The target is the divalent-cation tolerance protein CutA: MSRYLIEVPHEEDTVACARVVRIFLTSGSHFLSNADWGCEDGEHYAWIIMEADSREEARTILPPAFRQQARIINLNKFTVEEIDDILRYHRQPVAAT

The starting design is an 89-residue minibinder: SSEELVSFLNRVMNDDRLFEKFKELVAERMGVSESEIDDIELAIKLYEFIEVAEDPSYIEELREFMSEDEIRAMAEALAELAREEAANQ

Predicted structure:
């Protein structure tokens, strides 16, 4: 399983936003009911973070109407060790022949 | 019944085939192409139909966001879709 961010746009109109929120809250889906919303901050999106086996599996938790406009991002976490390995300079190559 | 209607409308909201057919019928009755219909806006309007089906006192809110032409087109599309589904049983 991988971790995905699902970003769903909606119209800027306050009532349109409220309708989309209500659709998610009344859907019967744990994921949709726990979506985070940016409407009050002027960011007209819903965001859901979930684990799924694929990008398309993550997309299908959305009702059909919301799928095509959704942006699906595969999320990763890093450790300091992993980042240190990336930043570490390579040792100099062995002497040229 | 009201319960059967609400159940059907929720199926249209959540079933790929029914939602796409609903969109096609709405486009036909509005005289537009399907590409001129925004899916999220259509879903919002369908949800308002569900609210009215559950509680008719919401009809005035529906009229604030939809023209009489849109309301008629959606109601006729849903009726046609319901007839098609009943015929396939």
């Amino acid at each position: 399983m991988s971790r995905y961010l699902i970003e769903v746009p909606h119209e800027e109109d306050t009532v349109a936003c409220a309708r989309v929120v209500r659709i998610f809250l009344t859907s019967g889906s744990h994921f949709l009911s726990n979506a985070d919303w940016g409407c009050e901050d002027g960011e007209h999106y819903a965001w859901i973070i979930m684990e799924a086996d694929s990008r398309e599996e993550a997309r299908t938790i959305l009702p059909p109407a919301f799928r095509q406009q959704a942006r699906i991002i595969n999320l990763n976490k890093f450790t300091v060790e992993e980042i240190d390995d990336i930043l570490r300079y390579h040792r100099q190559p062995v002497a040229a022949t | 019944s009201s319960e059967e209607l609400v159940s059907f409308l929720n199926r249209v909201m959540n079933d790929d085939r029914l939602f796409e057919k609903f969109k096609e019928l709405v486009a036909e009755r509005m005289g537009v192409s399907e590409s001129e219909i925004d899916d999220i806006e259509l879903a919002i309007k369908l949800y308002e139909f569900i609210e009215v089906a559950e509680d008719p006192s919401y009809i005035e809110e529906l009229r604030e966001f939809m023209s009489e032409d849109e309301i008629r087109a959606m109601a006729e599309a849903l009726a046609e879709l319901a007839r098609e589904e009943a015929a396939n049983q």

No experiment backs what follows: every structure and every binding outcome is computed.

The binder's helix 3 lies against two target patches. Its Ile44 and Tyr47 cover a helix bearing Arg19, Val20, Arg22 and Ile23, while Asp39, Ile40 and Ala43 meet Ala65 and Phe66, joined by Phe19 from helix 2. Binder Asp16, Glu48, Glu51 and Glu61 pair with target arginines, and Asp38 hydrogen-bonds to target Gln69. Each variant mutates the incumbent, the best binder so far, and is compared with it.

Problem: Does the D16E variant show enhanced predicted affinity over the starting design?

Solution: Yes, enhanced. In binder helix 2, Asp16 forms a salt bridge with target Arg67. Glutamate keeps that bridge and also rests against target Pro64, so its extra methylene probably adds packing without sacrificing charge. D16E is carried forward.

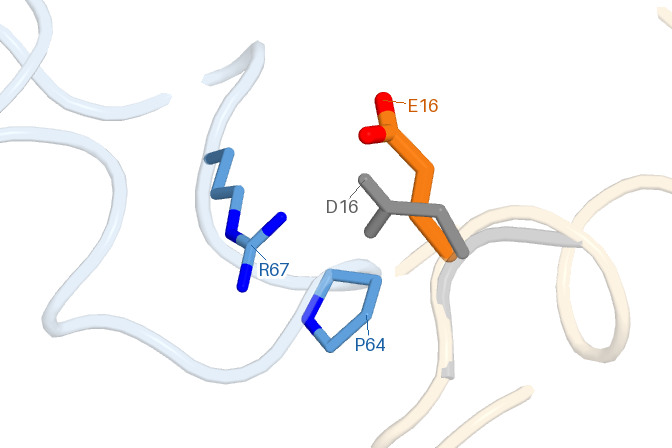
D16E beside target Pro64 and Arg67, with the old side chain gray, the new one orange and target residues blue. These views use one predicted model apiece and draw its polar contacts as dashes; the description keeps to bonds found in a majority of the models.

Problem: Compare the M13I, I40A variant with the incumbent: which is predicted to bind more tightly?

Solution: The incumbent, by far. In helix 3, Ile40 contacts target Phe66 and Gln69, whereas alanine reaches only Phe66. Position 13, in helix 1, stays marginal with either side chain. Binder Asp38 also loses its bond to Gln69, and Glu51 its bridge to Arg22. Lost bulk at 40 is a plausible cause, though neither mutation is tested alone.

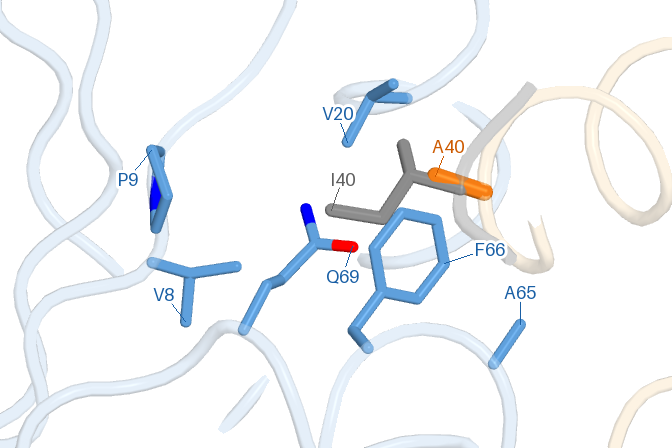
I40A with target Val20, Ala65, Phe66 and Gln69.

Problem: Assuming the I40W, E48W variant were built, would it be expected to beat the incumbent?

Solution: Probably not; it would fall far short. The variant cannot be placed reliably on the target, so its contacts are unknown. Tryptophan may crowd Ile40's place beside target Phe66, and at 48, also in helix 3, it removes the charge that pairs with target Arg19.

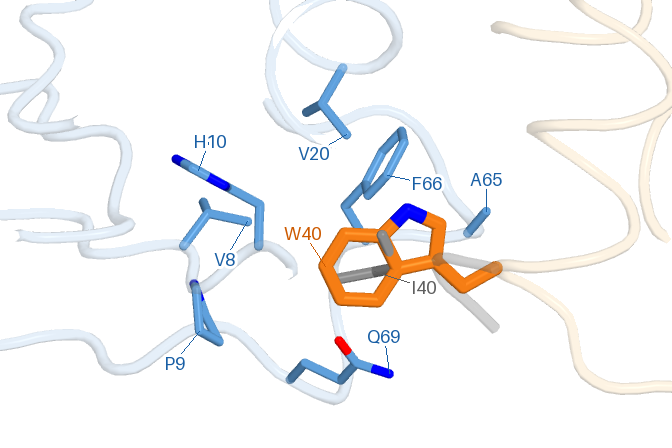
I40W with target Pro9, Val20, Phe66 and Gln69.

Problem: Sort I44L with E51L into one of three predicted bins: stronger binder, weaker binder, or no change.

Solution: Stronger binder. Both sit in helix 3. Leu44 keeps isoleucine's contacts with target Arg19 and Val20 but leaves Ala16. Leu51 gives up a salt bridge and only grazes target Arg22, which now pairs with binder Glu48 and Glu61. Binder Tyr47 shifts its hydrogen bond from Arg22 to Thr26, and Ala43 slips off Phe66. The rearranged polar network may explain the gain. Both mutations are kept, with the credit undivided.

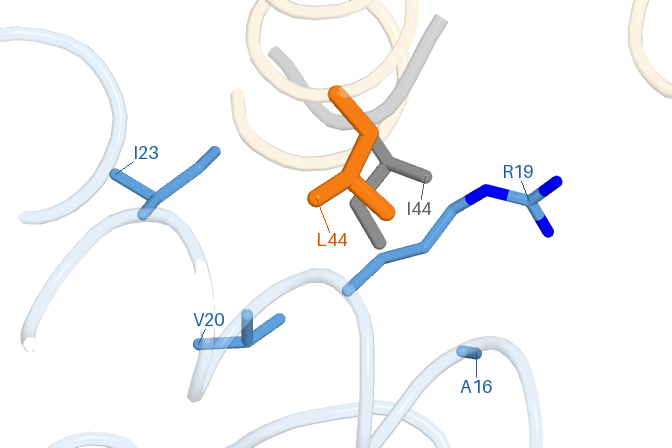
I44L with target Ala16, Arg19, Val20 and Ile23.

Problem: Say what A43D with E48N does to the modelled interaction.

Solution: It loosens it greatly, and no trustworthy bound arrangement emerges. Binder Ala43 lies just within reach of target Ile23 and Ala65, nonpolar surroundings likely to suit aspartate poorly. Neutral asparagine cannot reproduce Glu48's salt bridges to target Arg19 and Arg22. Either mutation could be responsible.

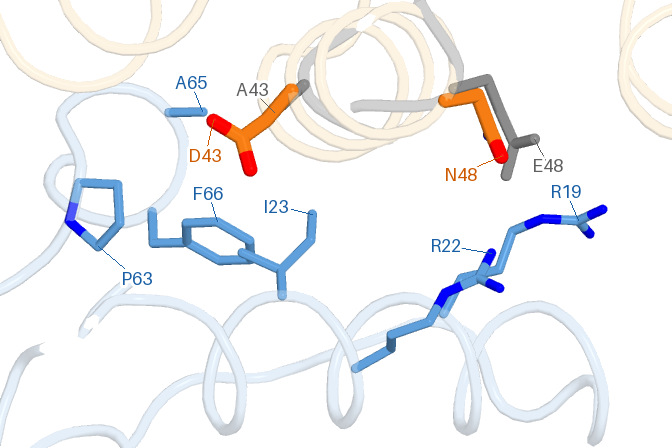
A43D and E48N laid onto the earlier design's pose, with target Arg19, Arg22, Ile23, Ala65 and Phe66.

Problem: How would you describe the predicted impact of E16K with I40K on binding?

Solution: Strongly negative. Lys16 still touches target Pro64, but replaces the bridge to Arg67 with a like charge. Lys40 keeps Phe66 and finds a salt bridge to target Glu11, yet leaves Gln69. Binder Asp38 and Glu48 lose their links to Gln69 and Arg22, respectively. The new bridge apparently cannot repay these losses.

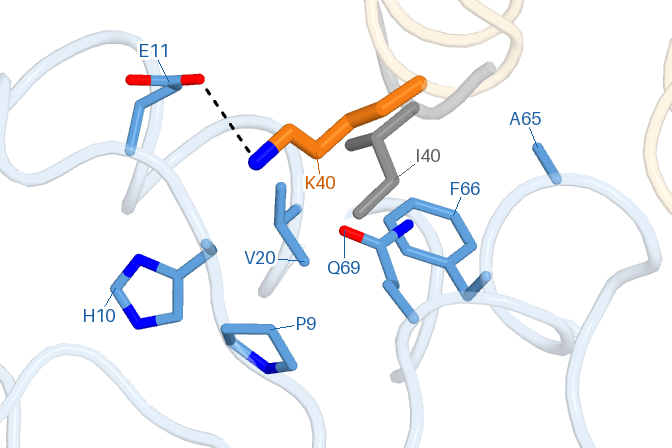
I40K with target Glu11, Phe66 and Gln69.

Problem: Does the E16Q, E61I variant show enhanced predicted affinity over the incumbent?

Solution: No, greatly diminished. Gln16 stays against target Pro64 but holds Arg67 with only a hydrogen bond. In helix 4, Glu61 bridges target Arg19 and Arg22, whereas isoleucine makes no lasting contact. The Asp38 bond and Glu48's bridge to Arg22 go too. Removing acids from this arginine-rich surface is the likely problem.

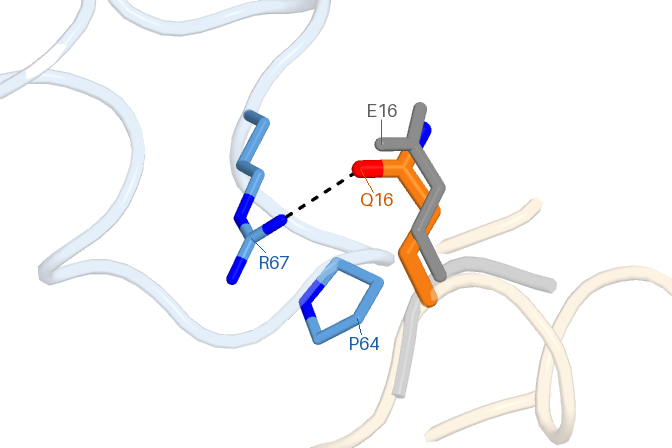
E16Q with target Pro64 and Arg67.

Problem: Between the F65N variant and the incumbent, which is predicted to bind more tightly?

Solution: The incumbent does. In helix 4, binder Phe65 lies against target Arg19, which the smaller asparagine hardly reaches. Binder Leu44 leaves Val20, Tyr47 switches its bond from Thr26 back to Arg22, and Asp38 releases Gln69. The ring seems both to cover the arginine and to steady neighboring contacts.

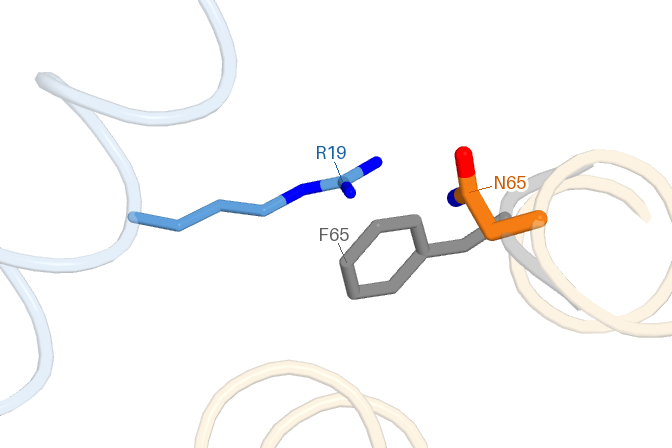
F65N beside target Arg19.

Problem: If the F19Y, L44K variant were built, would it be expected to outdo the incumbent?

Solution: Probably not; it would trail far behind. Binder Tyr19 meets target Pro64 and Ala65 as phenylalanine does. Lys44 retains Arg19 and Val20 and bridges to Glu11, but puts a positive charge beside an arginine, which may be costly. Binder Ala43 regains Phe66, while Glu16 loses Pro64, Asp38 loses Gln69 and Glu48 loses Arg22. Neither mutation can be blamed alone.

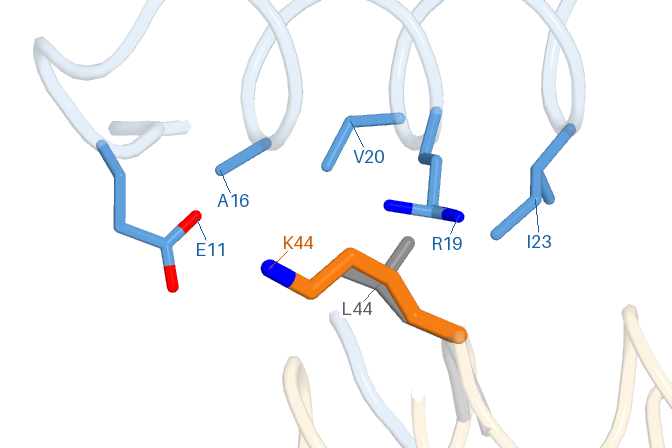
L44K with target Glu11, Arg19 and Val20.

Problem: Which predicted bin fits D15S with E41N: stronger binder, weaker binder, or no change?

Solution: Stronger binder. The contacts do not explain it: loop position 15 only skims target Pro64 before and after, and position 41 in helix 3 has no persistent partner. Glu41 lies near target Glu11 in the starting design, so reduced repulsion is one possibility. Both mutations join the incumbent.

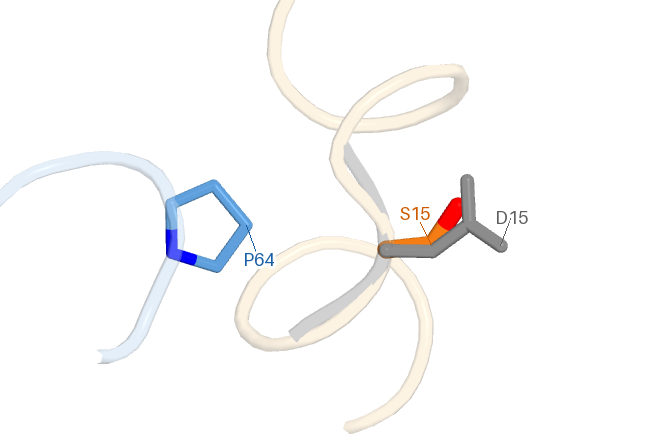
D15S beside target Pro64.

Problem: Say what S7A with F65N does to the modelled interaction.

Solution: It loosens it greatly. Position 7, in helix 1, stays clear of the target. Asn65 again nearly loses target Arg19, Leu44 leaves Val20, and Tyr47 trades Thr26 for Arg22. Binder Glu48 also loses its bridge to Arg22. The resemblance to the earlier F65N variant points toward the missing ring.

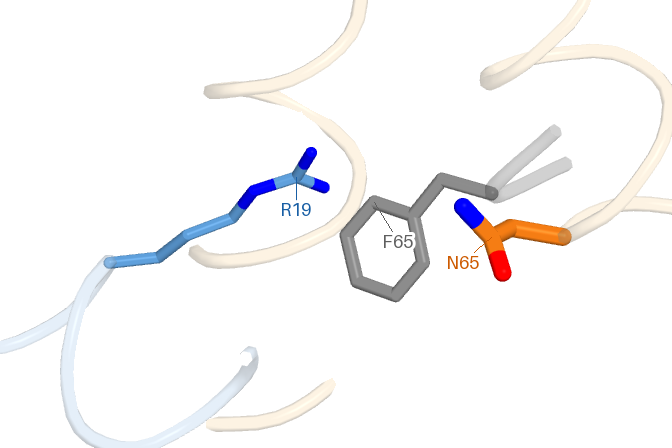
F65N next to target Arg19.

Problem: How would you describe the predicted impact of Y47F on binding?

Solution: Strongly negative. The helix 3 ring still lies against target Arg22 and Ile23, but without its hydroxyl it cannot hydrogen-bond to Thr26. Binder Asp38 loses Gln69 and Glu48 loses Arg22 as well. This lone mutation suggests that the hydroxyl helps hold the wider interface in register.

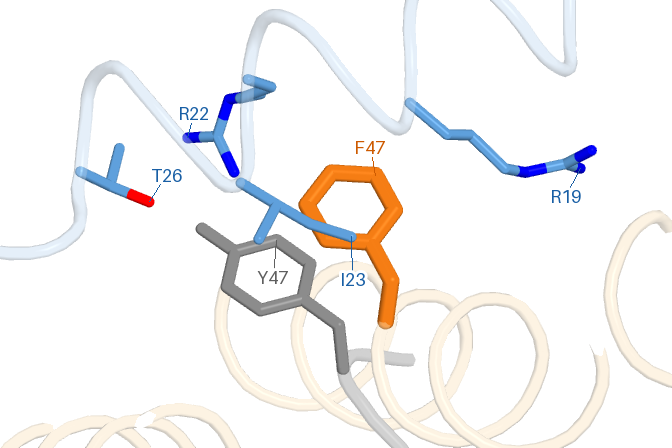
Y47F with target Arg19, Arg22, Ile23 and Thr26.

Problem: Does F65N alone enhance predicted affinity now that the incumbent carries Ser15 and Asn41?

Solution: No, it greatly diminishes it. Asparagine only brushes target Arg19, and binder Leu44, Tyr47 and Glu48 change just as they do when S7A is present. F65N is therefore enough for a large predicted loss in this background.

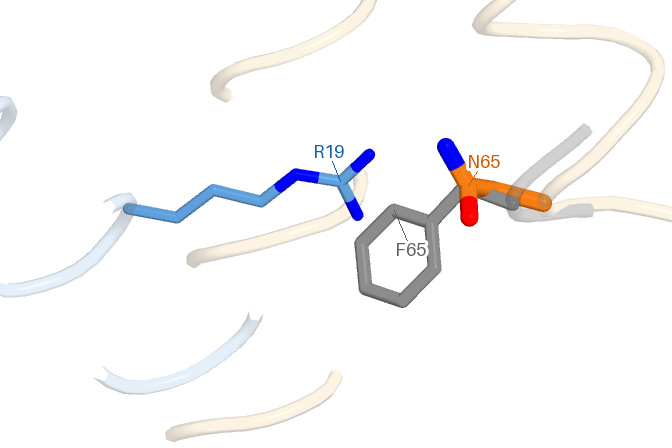
F65N and target Arg19.

Problem: Compare the M13Q, Y47F variant with the incumbent: which is predicted to bind more tightly?

Solution: The incumbent, by a wide margin. Gln13 makes only glancing contact with target Ile23, Pro63 and Pro64. Phe47 lacks the Thr26 bond, and the same Asp38 and Glu48 links vanish as with Y47F alone, which probably accounts for most of the drop.

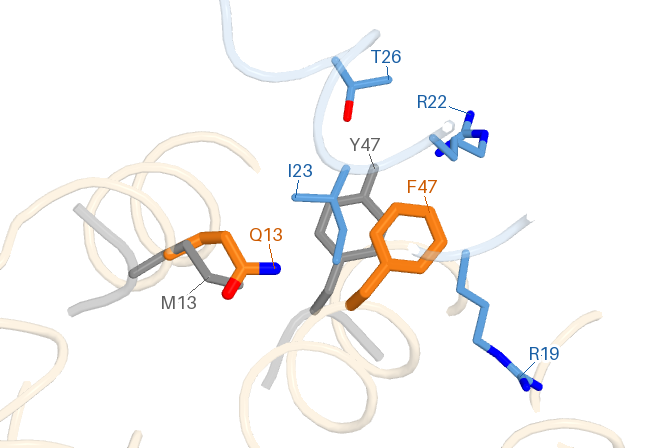
Y47F in the variant also carrying M13Q, with target Arg19, Arg22, Ile23 and Thr26.

Problem: Assuming the Y47F, F65N variant were built, would it be expected to beat the incumbent?

Solution: Probably not; it would fall well short. Phe47 loses target Thr26 and extends to Arg19, which Asn65 largely vacates. Target Arg22 gains binder Glu54 but loses Glu48 and Glu61, while binder Met13 settles against Ile23. These new contacts evidently do not rescue two individually harmful mutations.

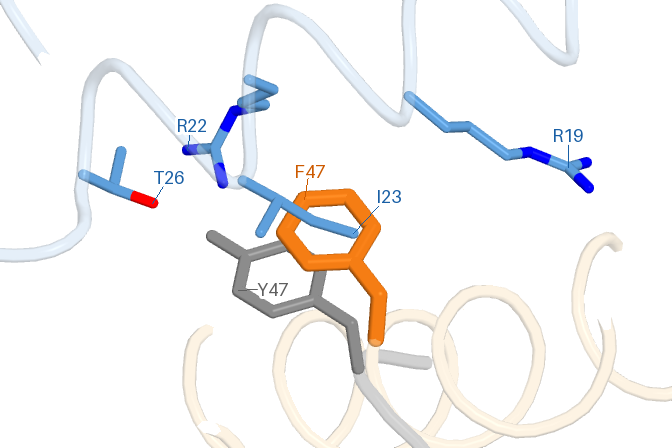
Y47F with target Arg19, Arg22, Ile23 and Thr26 around it.

Problem: Sort S7A with Y47F by prediction: stronger binder, weaker binder, or no change.

Solution: Much weaker binder. Binder Ala7, like serine, has no stable target contact. Phe47 repeats its pattern, keeping target Arg22 and Ile23 while the Thr26 bond and the Asp38 and Glu48 links disappear. The absent hydroxyl is again the likely cause.

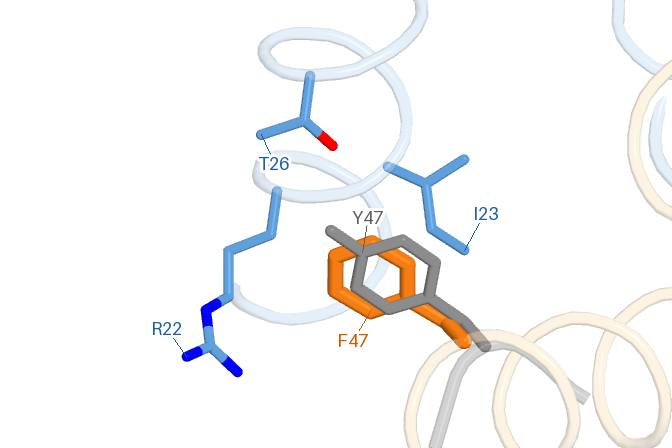
Y47F with target Arg22, Ile23 and Thr26.

Problem: Say what M13Q alone does to the modelled interaction.

Solution: It loosens it. Binder Met13 grazes target Pro63 and Pro64; glutamine does likewise and also skims Ile23, which binder Leu44 now contacts. These shifts do not clearly explain the loss, though a polar amide may suit this nonpolar edge less well than methionine.

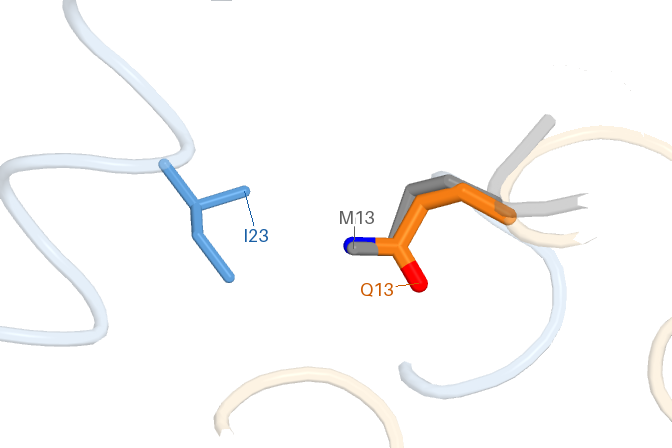
M13Q beside target Ile23.

Problem: How would you describe the predicted impact of Y47H with F65L on binding?

Solution: Negative. His47 stays against target Arg22 and Ile23, hydrogen-bonding to Arg22 instead of Thr26, while Leu65 scarcely reaches Arg19. Binder Met13, Asn14 and Leu51 gain packing, but Asp38 and Ile40 lose Gln69, and Leu44 loses Val20. The drop is milder than for Y47F with F65N, perhaps because 47 can still hydrogen-bond and 65 stays hydrophobic.

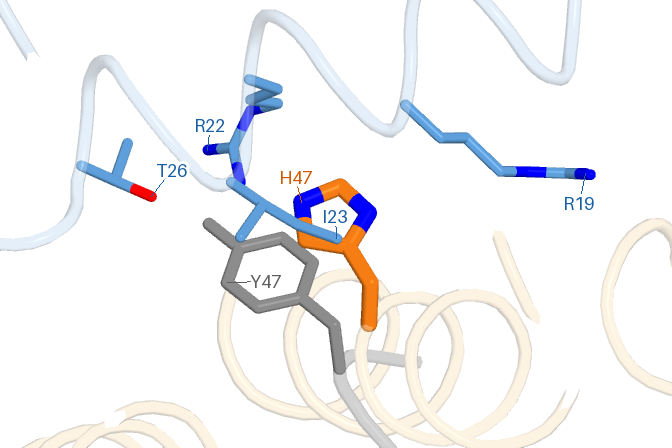
Y47H with target Arg19, Arg22, Ile23 and Thr26.

Problem: Does the E3K variant show enhanced predicted affinity over the incumbent?

Solution: No, comparable. Position 3, in helix 1, engages the target with neither side chain, which probably explains why reversing its charge matters so little. The incumbent stays.

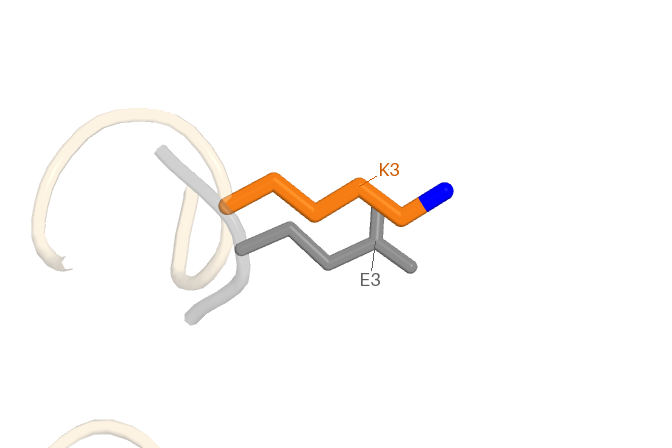
E3K, with no target residue close enough to be drawn.

The best design carries D15S, D16E, E41N, I44L and E51L. It has a confidently modelled interface and is predicted to bind far better than the starting design.

Final sequence: SSEELVSFLNRVMNSERLFEKFKELVAERMGVSESEIDDINLALKLYEFILVAEDPSYIEELREFMSEDEIRAMAEALAELAREEAANQ

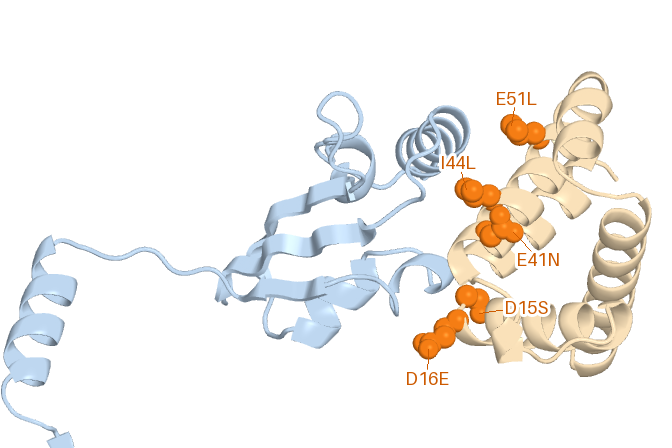
The whole final complex, target pale blue and binder pale orange, with side chains that differ from the start as orange spheres.

Against CutA, the predictions favor acids facing the target's arginines: binder Glu16 for Arg67, with the length to reach Pro64, and Glu48 and Glu61 for the Arg19 and Arg22 pair. They favor medium aliphatic side chains in helix 3, with Ile40 against target Phe66 and Gln69 and Leu44 against Arg19 and Val20. Binder Phe19 and Asp39 cover target Ala65, and Asp38 bonds to Gln69. Single mutations most clearly support a tyrosine at 47, whose hydroxyl reaches target Thr26, and a phenylalanine at 65 to cover Arg19.

The predictions argue against removing that hydroxyl, replacing that ring with asparagine, or putting glutamine at 13. On evidence from paired mutations only, they also disfavor lysine at 16, 40 or 44, alanine or tryptophan at 40, aspartate at 43, and loss of the acids at 16, 48 or 61. Not every acid is needed, however: the favored design gives up those at 15, 41 and 51.